# Exploring a minibinder for a MarR family protein

The target is a MarR family protein from Pseudomonadota.

Target sequence: MPGIAEYLLGQTRSRVLAALLLHPEKALHVRELARLTGASAGSLHRELRGLSDAGLLLRSEVGRQVHYQANTQSPVFNDLAGLLRKTAGVARTA

Starting minibinder: MDLESLVRIAEFIFKIGGNWGLEEVIQAYRFVYGIVSKESPEKARRVERSFRRFEREYRRANQ

Backbone model:
């Protein structure tokens, strides 16, 4: 049965946000996120940029690479991290 | 996760929903409204107002 995070965010976003929000100390390259989720890099660039514009993620450019990291100052960070934490074990076993 | 957290997450989704596509936002709305309406009519109205704002903006952008 899909968890609450999948119903609210979709499978791909749940995996992306879990990788970032449950490990807020890490900044991940878009190619890494594409590999983890199976999503196209183009669609991920749009998704991640939108989430960064909304303040949930921090975007940084290092050379020609773009990285994203959780913004722990976002008003919804704790809410979303809490939600994703409750479903992380299920994703790991599935 | 308490009910207020679920409502805040829904409001965030509806705020950024233009990036997601209509069907995904409707799915999130139905799910959250279904849970919240059983527990708090006040919070259910919050969720619905937030979704209706998104819906109006979506329609405007697609005219």
């Amino acid at each position: 049965m899909p968890g609450i995070a999948e119903y609210l965010l979709g499978q791909t976003r749940s995996r992306v946000l879990a990788a970032l929000l449950l490990h807020p100390e890490k900044a991940l390259h878009v190619r890494e996120l594409a590999r983890l989720t199976g999503a196209s890099a183009g669609s991920l660039h749009r998704e991640l940029r939108g989430l960064s514009d909304a303040g949930l993620l921090l975007r940084s450019e290092v050379g020609r690479q773009v990285h994203y990291q959780a913004n722990t100052q976002s008003p919804v960070f704790n809410d979303l991290a809490g939600l994703l934490r409750k479903t992380a074990g299920v994703a790991r076993t599935a | 996760m308490d009910l207020e957290s679920l409502v805040r997450i829904a409001e965030f989704i509806f705020k950024i929903g233009g990036n997601w596509g209509l069907e995904e936002v409707i799915q999130a709305y139905r799910f959250v409204y279904g849970i919240v309406s059983k527990e708090s009519p006040e919070k259910a109205r919050r969720v619905e107002r937030s979704f209706r704002r998104f819906e109006r903006e979506y329609r405007r952008a697609n005219q």

All structures and binding effects here are computed estimates, and none has been checked by experiment.

## Round 1: Ser5Asp and Arg8Met

Binder Ser5 and Arg8, in helix 1, hold target Asp79 through a hydrogen bond and a salt bridge, respectively. What happens with aspartate and methionine in their places?

Result: The predicted effect is strongly negative, and the starting sequence remains the working design. No reliable bound arrangement emerges. The pair removes a positive charge and adds a negative one near target Asp79, probably turning attraction into repulsion.

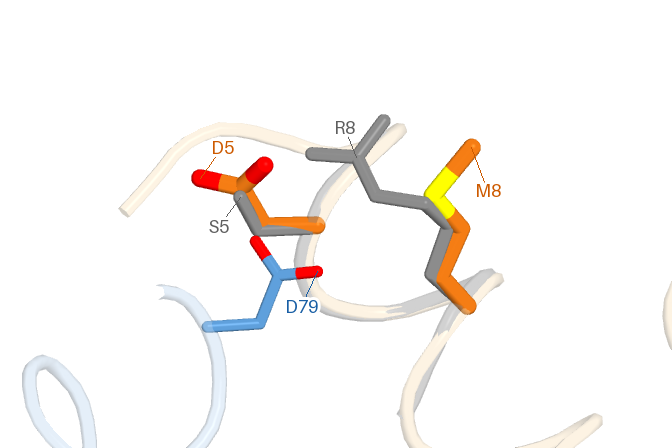
Ser5Asp and Arg8Met overlaid on the earlier pose beside target Asp79, with old side chains gray, new ones orange and the target blue. In every panel, a dashed line is a polar contact in that particular model; only those that persist from model to model count as bonds in the text.

## Round 2: Arg8Tyr and Phe31Ala

Binder Arg8 pairs with target Asp79, while Phe31, in binder helix 2, rests against target Ile4, Tyr7 and Leu8. How do tyrosine and alanine compare?

Result: Computed binding goes down sharply, and the binder has no dependable placement. Losing either the salt bridge or the ring's broad nonpolar surface could be responsible. Neither mutation is kept.

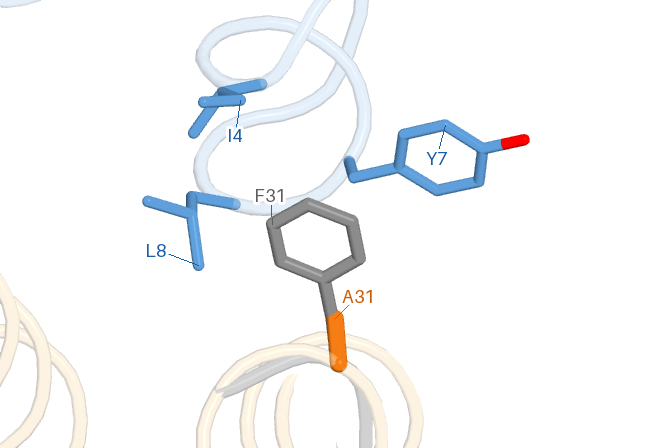
Phe31Ala overlaid on the earlier pose, with target Ile4, Tyr7 and Leu8.

## Round 3: Phe12Val and Gln27Tyr

Phe12, in binder helix 1, sits against target Ala54, Leu56, Val76 and Leu80. Gln27, in binder helix 2, hydrogen-bonds to the backbone of target Tyr7. What do valine and tyrosine do here?

Result: The pair is predicted to impair binding severely and is dropped. The bound position becomes uncertain. Valine may be too short for the nonpolar patch, although the loss of glutamine could also matter.

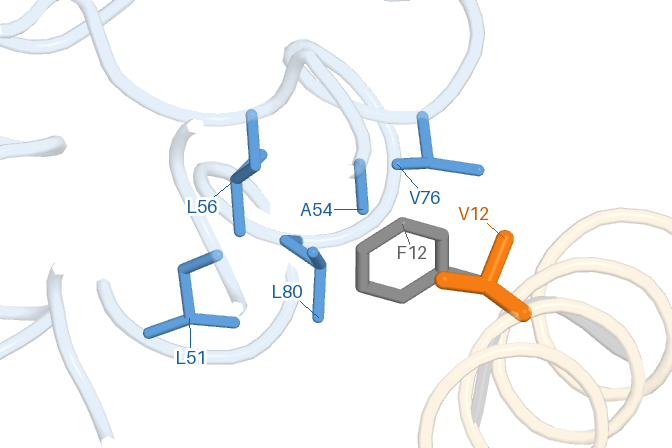
Phe12Val overlaid on the earlier pose, with target Leu51, Ala54, Leu56, Val76 and Leu80.

## Round 4: Ile9Leu and Phe12Leu

In binder helix 1, Ile9 touches target Asp79, Leu80 and Leu83, and Phe12 covers the patch around target Leu56. What if both become leucine?

Result: The predicted effect is negative and large, so the working design stands. The binder shifts: its Leu9 meets target Ala5 and Leu8, its Leu12 meets target Val76, Asp79 and Leu80, and its Ser5 loses the hydrogen bond to target Asp79. Both replacements are hydrophobic, which suggests that shape matters too.

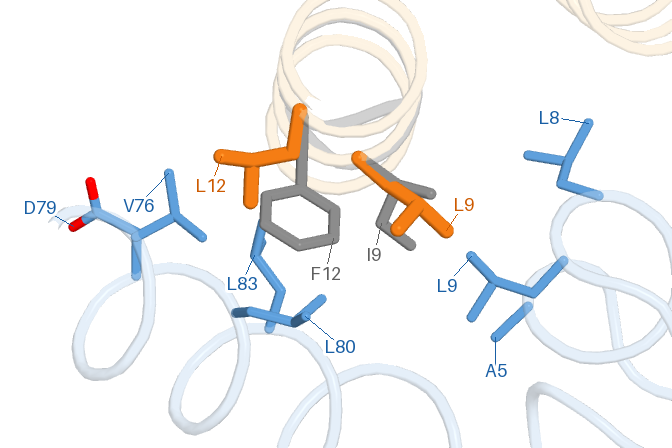
Phe12Leu and Ile9Leu near target Ala5, Leu8, Val76, Asp79 and Leu80, with the old binder overlaid on the new pose.

## Round 5: Glu55Leu

Glu55, in binder helix 3, has no lasting contact with the target. Does exchanging its charge for a nonpolar side chain matter?

Result: Computed binding is essentially unchanged, and glutamate stays. Leucine makes no lasting contact either, which probably explains the indifference.

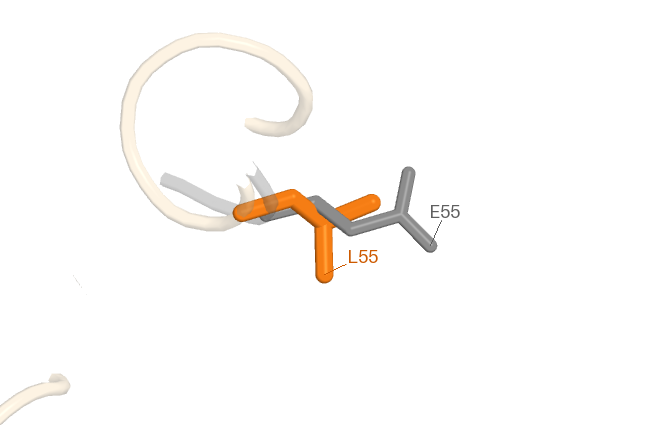
Glu55Leu, with no target residue near enough to draw.

## Round 6: Phe31Tyr and Lys43Leu

Binder Phe31 lies against target Ile4, Tyr7 and Leu8, whereas Lys43, in binder helix 3, has no regular partner on the target. What follows from tyrosine at 31 and leucine at 43?

Result: The predicted effect is about neutral, and neither mutation is adopted. Binder Tyr31 touches the same residues, and binder Leu43 stays out of the interface. The site seems to tolerate a hydroxyl added to the ring.

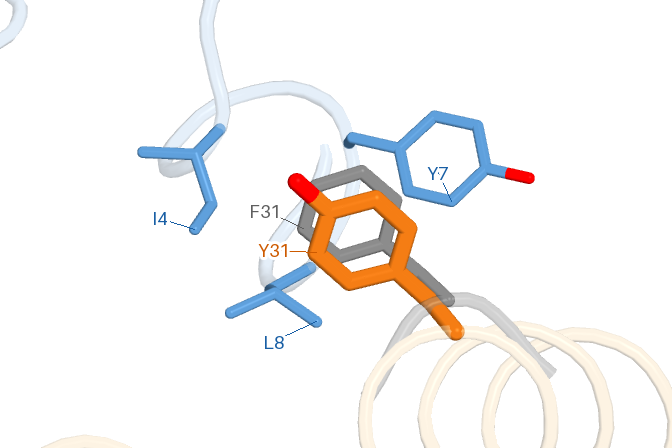
Phe31Tyr with target Ile4, Tyr7 and Leu8.

## Round 7: Leu6Ile, Ala28Gly and Val32Ala

Target Leu8 rests against Ala28 of binder helix 2 and is grazed by binder Leu6 and Val32. What comes of reshaping position 6 and shortening the other two?

Result: Computed binding goes down, and the set is discarded. Binder Ile6 has no stable contact, Gly28 only brushes target Tyr7 and Leu8, and binder Ala32 still grazes that leucine. Glycine may cost both packing and helix stability, but this round does not isolate it.

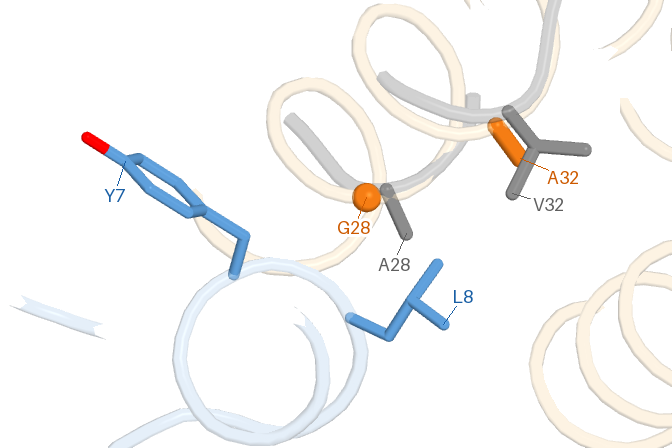
Ala28Gly and Val32Ala with target Tyr7 and Leu8.

## Round 8: Phe12Ala

The ring of binder Phe12 spans target Ala54, Leu56, Val76 and Leu80. What happens when it is cut back to a methyl group?

Result: This single mutation is predicted to impair binding greatly and is rejected. Alanine reaches only target Val76. Binder Trp20 gains a backbone hydrogen bond to target Arg13 and contact with target Leu51, but these apparently cannot make up for the uncovered patch.

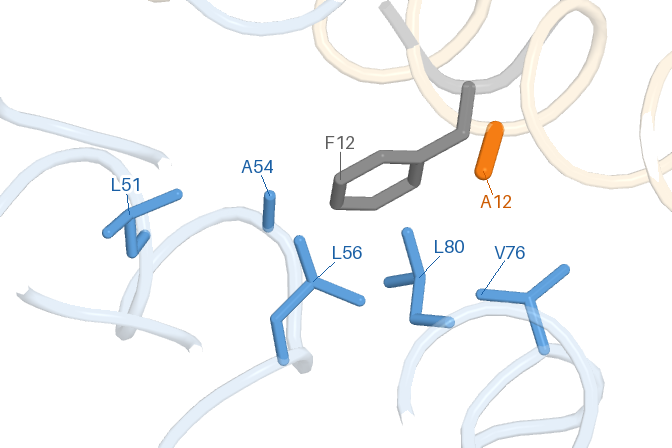
Phe12Ala with target Leu51, Ala54, Leu56, Val76 and Leu80.

## Round 9: Phe12Lys, Trp20His and Val32Met

Binder Phe12 occupies the nonpolar patch, binder loop residue Trp20 leans on target Leu8, Leu9 and Arg13, and binder Val32 skims target Leu8. How do lysine, histidine and methionine fare?

Result: Computed binding goes down steeply, and none of them is kept. No trustworthy complex is predicted. A charge in the nonpolar patch is a plausible cause, though the smaller ring at 20 or longer chain at 32 may contribute.

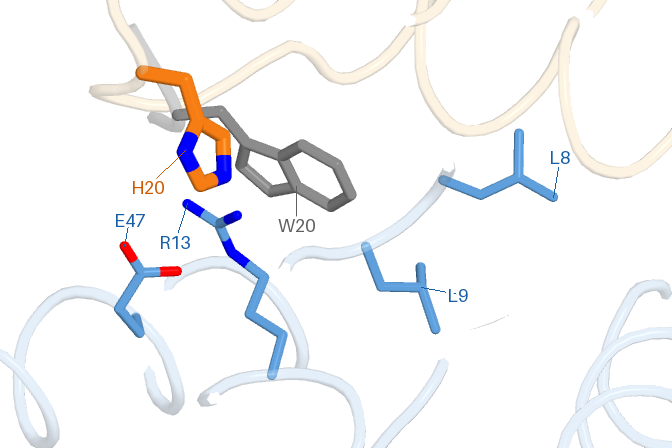
Trp20His overlaid on the earlier pose, with target Leu8, Leu9, Arg13 and Glu47.

## Round 10: Phe12Ile

Binder Phe12 links target Ala54 and Leu56 with target Val76 and Leu80. How does isoleucine, nonpolar but branched, compare?

Result: The predicted effect is strongly negative, so phenylalanine stays. The binder moves, placing its Ile12 against target Val76, Asp79 and Leu80, while binder Ser5 and Ile9 let go of that aspartate. Despite new contacts elsewhere, isoleucine seems unable to replace the ring's reach and flat face.

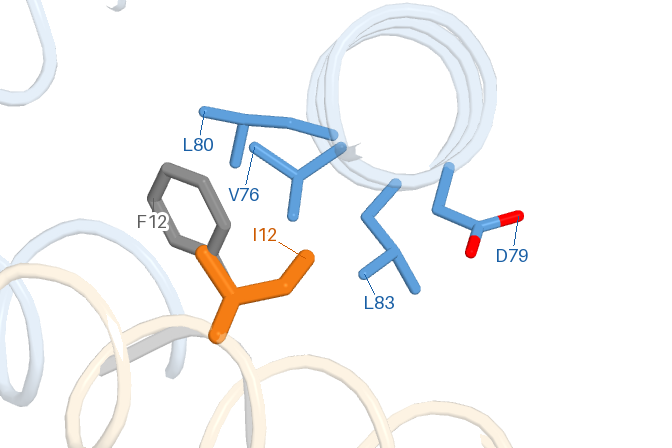
Phe12Ile near target Val76, Asp79, Leu80 and Leu83, with the old binder overlaid on the new pose.

## Round 11: Ser5Glu and Phe31Leu

Binder Ser5 hydrogen-bonds to target Asp79, and binder Phe31 covers target Ile4, Tyr7 and Leu8. What do glutamate and leucine change?

Result: Together they are predicted to impair binding and are set aside. Leucine keeps the ring's partners, but glutamate brings a like charge close to target Asp79, making repulsion a likely contributor. Among other rearrangements, binder Glu24 loses its salt bridge to target Arg13, and binder Phe12 loses target Leu80.

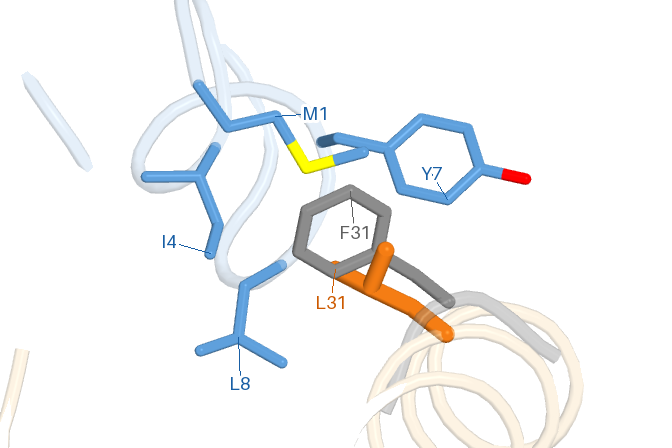
Phe31Leu with target Met1, Ile4, Tyr7 and Leu8.

## Round 12: Gly18Leu and Gly21Pro

Binder Gly18, in helix 1, and Gly21, in the following loop, make no persistent target contact. What is the effect of leucine and proline here?

Result: Computed binding goes up, and both mutations enter the working design. Binder Pro21 just brushes target Arg13 and binder Leu18 finds no partner, so contacts explain little. Replacing flexible glycines may steady the turn that carries binder Trp20.

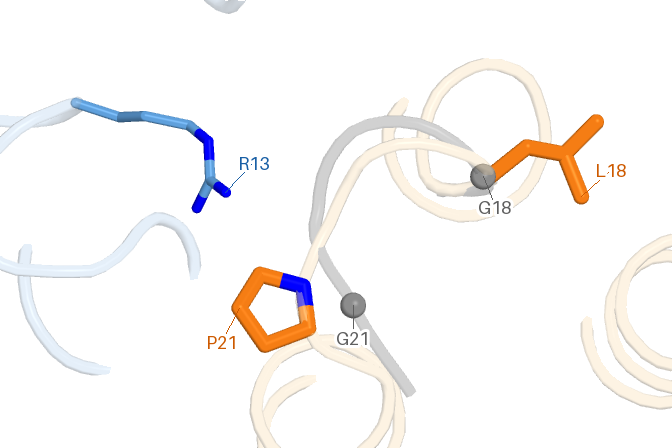
Gly21Pro and Gly18Leu with target Arg13.

## Round 13: Val32Ala

Val32, in binder helix 2, makes glancing contact with target Leu8. What does alanine do on its own?

Result: The predicted effect is positive, and the mutation is carried forward. Position 32 still only grazes target Leu8, but binder Leu6 now settles against it. A smaller, helix-friendly residue may allow a closer fit. This hints that the other mutations caused the setback in round 7, although the working design has since changed.

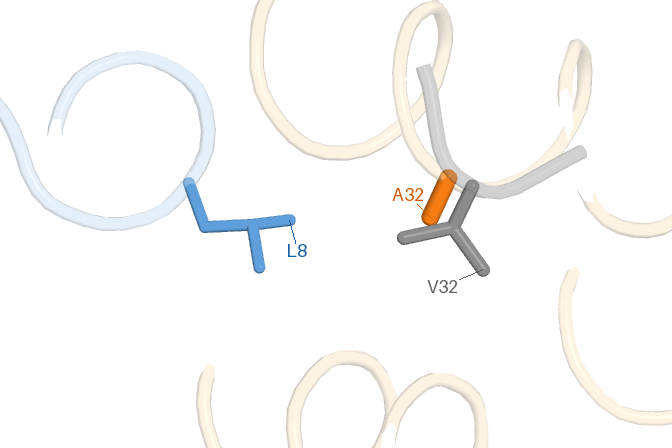
Val32Ala with target Leu8.

## Round 14: Ile13Lys

Ile13, in binder helix 1, nestles against target Leu8 and Leu9. What happens with a long, positively charged side chain there?

Result: Lysine is predicted to impair binding severely and is not retained. The binder cannot be placed with confidence. Burying a charge against leucines probably strips away its water without offering a partner in return.

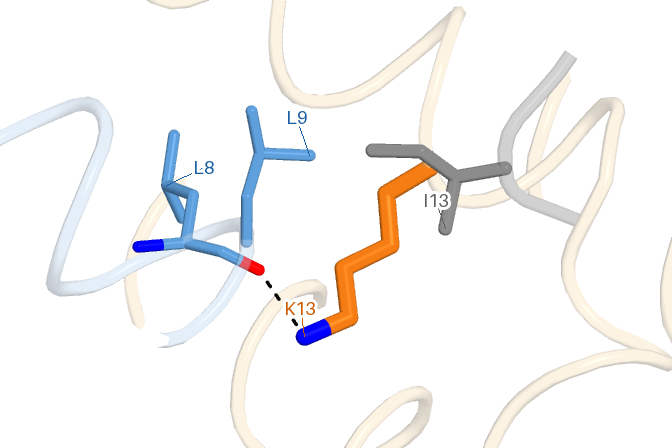
Ile13Lys with target Leu8 and Leu9.

## Round 15: Leu6Ala, Gln27Phe and Phe31Ser

Binder Leu6 touches target Leu8, binder Gln27 lies along target Tyr7 and bonds to its backbone, and binder Phe31 covers both of these and target Ile4. How do alanine, phenylalanine and serine perform?

Result: Computed binding goes down by a wide margin, leaving the working design as it is. Binder Phe27 touches target Tyr7 without the hydrogen bond, binder Ala6 loses contact, and binder Ser31 only skims target Tyr7 and Leu8. Thinner hydrophobic cover is the likely cost.

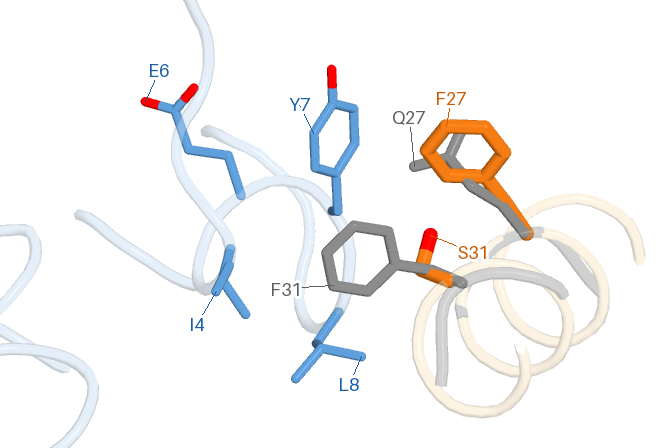
Phe31Ser and Gln27Phe with target Ile4, Glu6, Tyr7 and Leu8.

## Round 16: Ile13Val, Ile16Thr and Gln27Ile

In binder helix 1, Ile13 meets target Leu8 and Leu9, and Ile16 lightly touches target Leu51 and Ala54. Binder Gln27 contacts and hydrogen-bonds to target Tyr7. What do valine, threonine and isoleucine bring?

Result: The combination is predicted to improve binding and joins the working design. Binder Thr16 rests on target Ala54, and binder Ile27 lies against target Tyr7 without the hydrogen bond. Binder Val13 only brushes the leucines, while binder Ile9 gains target Leu8. Repacking may outweigh the lost bond, but no single mutation can be credited.

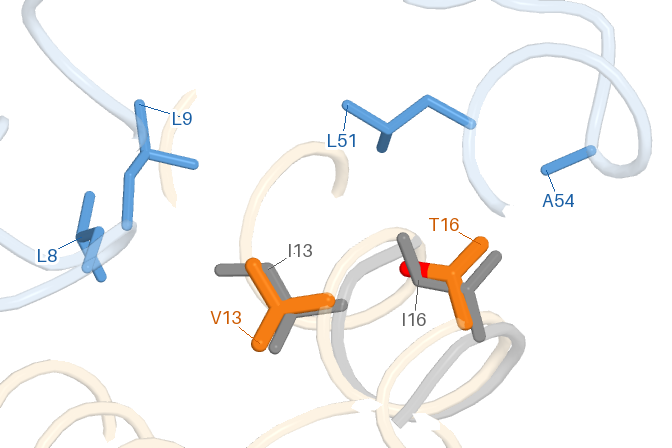
Ile13Val and Ile16Thr with target Leu8, Leu9, Leu51 and Ala54.

## Round 17: Phe12Val, Pro21Lys and Glu24Leu

Binder Phe12 now reaches target Leu51 as well as its earlier partners. Binder Pro21 grazes target Arg13 and Glu47, and Glu24, in binder helix 2, forms a salt bridge with that arginine. What if they become valine, lysine and leucine?

Result: The predicted effect is heavily negative, with no convincing bound arrangement, and all are dropped. Losing the ring fits earlier setbacks, while a more positive surface facing target Arg13 could add to the cost.

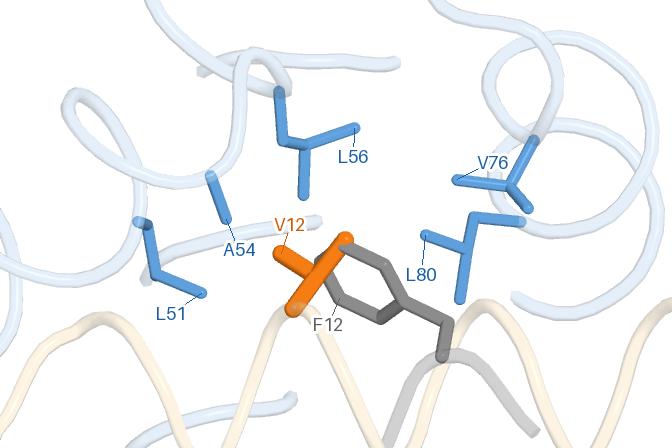
Phe12Val overlaid on the earlier pose, with target Leu51, Ala54, Leu56, Val76 and Leu80.

## Round 18: Pro21Val

Binder loop residue Pro21 has only marginal contact with target Arg13 and Glu47. How does similarly sized valine behave?

Result: Computed binding goes down sharply, so proline stays. Valine has no consistent target contact, but so small a contact loss hardly explains the outcome. Proline's ring restricts the backbone and may hold a loop shape that glycine and valine support less well.

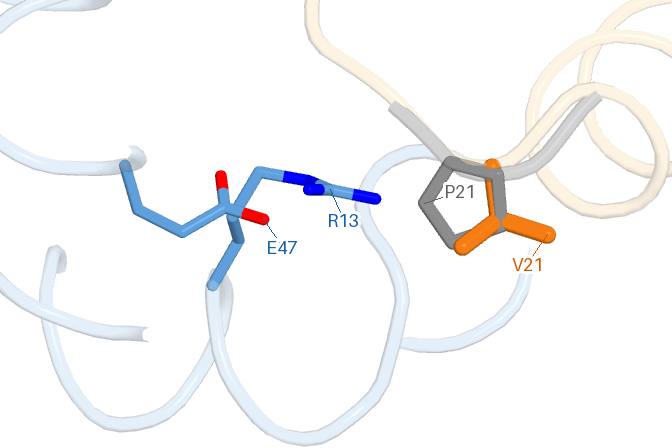
Pro21Val with target Arg13 and Glu47.

## Round 19: Phe12Tyr

Binder Phe12 contacts target Leu51, Ala54, Leu56, Val76 and Leu80. What does adding a hydroxyl to its ring do?

Result: Tyrosine is predicted to impair binding and is not adopted. It hydrogen-bonds to the backbone of target Ala54 but loses target Leu51 and Leu80, and binder Ile9 loses target Leu8. The new bond apparently does not repay the lost packing.

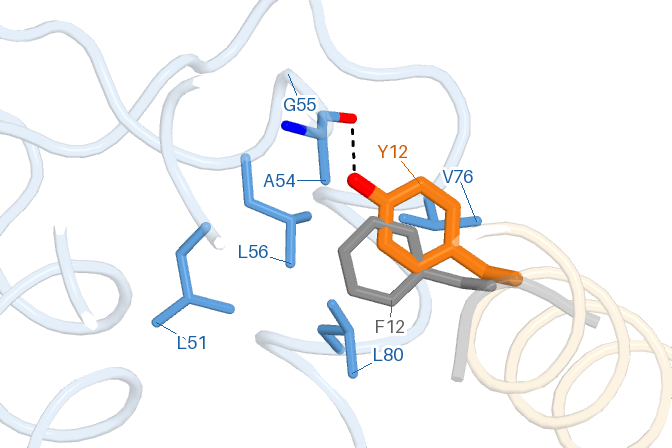
Phe12Tyr with target Leu51, Ala54, Gly55, Leu56, Val76 and Leu80.

## The final design

The best design is the one from round 16, carrying Ile13Val, Ile16Thr, Gly18Leu, Gly21Pro, Gln27Ile and Val32Ala. Its predicted binding is far better than that of the starting design, and its interface is modeled with confidence.

Final sequence: MDLESLVRIAEFVFKTGLNWPLEEVIIAYRFAYGIVSKESPEKARRVERSFRRFEREYRRANQ

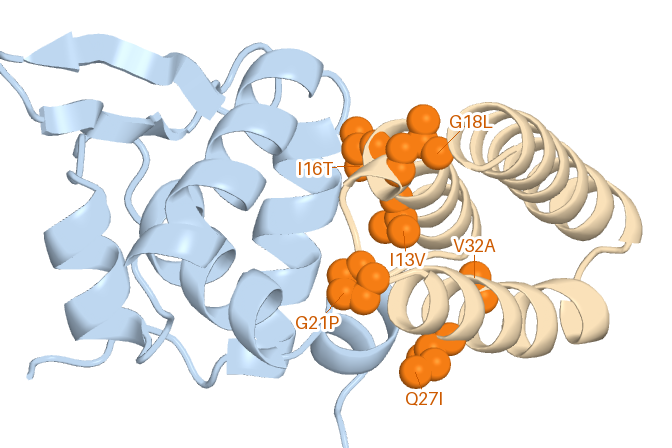
The final complex, with the target pale blue, the binder pale orange and side chains that differ from the start as orange spheres.

## What this target wants from a binder

The predictions favor phenylalanine at binder position 12, spanning target Leu51, Ala54, Leu56, Val76 and Leu80. Every variant that replaces it fares worse, with tyrosine the least damaging.

Around target Ile4, Tyr7, Leu8 and Leu9, they favor nonpolar cover from binder Leu6, Ile9, Trp20, Ile27 and Ala28, with phenylalanine or tyrosine at 31 and a small alanine at 32. Binder Met1 and Ile9 also cover target Leu83, and binder Thr16 meets target Ala54.

The favored polar pairings are binder Ser5 and Arg8 with target Asp79, and binder Glu24 with target Arg13. Proline is preferred at binder position 21, probably for loop shape.

The predictions argue against lysine at binder positions 12 or 13, an acidic residue at 5, glycine at 28, and alanine or serine at 31. Of these, only lysine at 13 is tested alone, so the other warnings are less certain.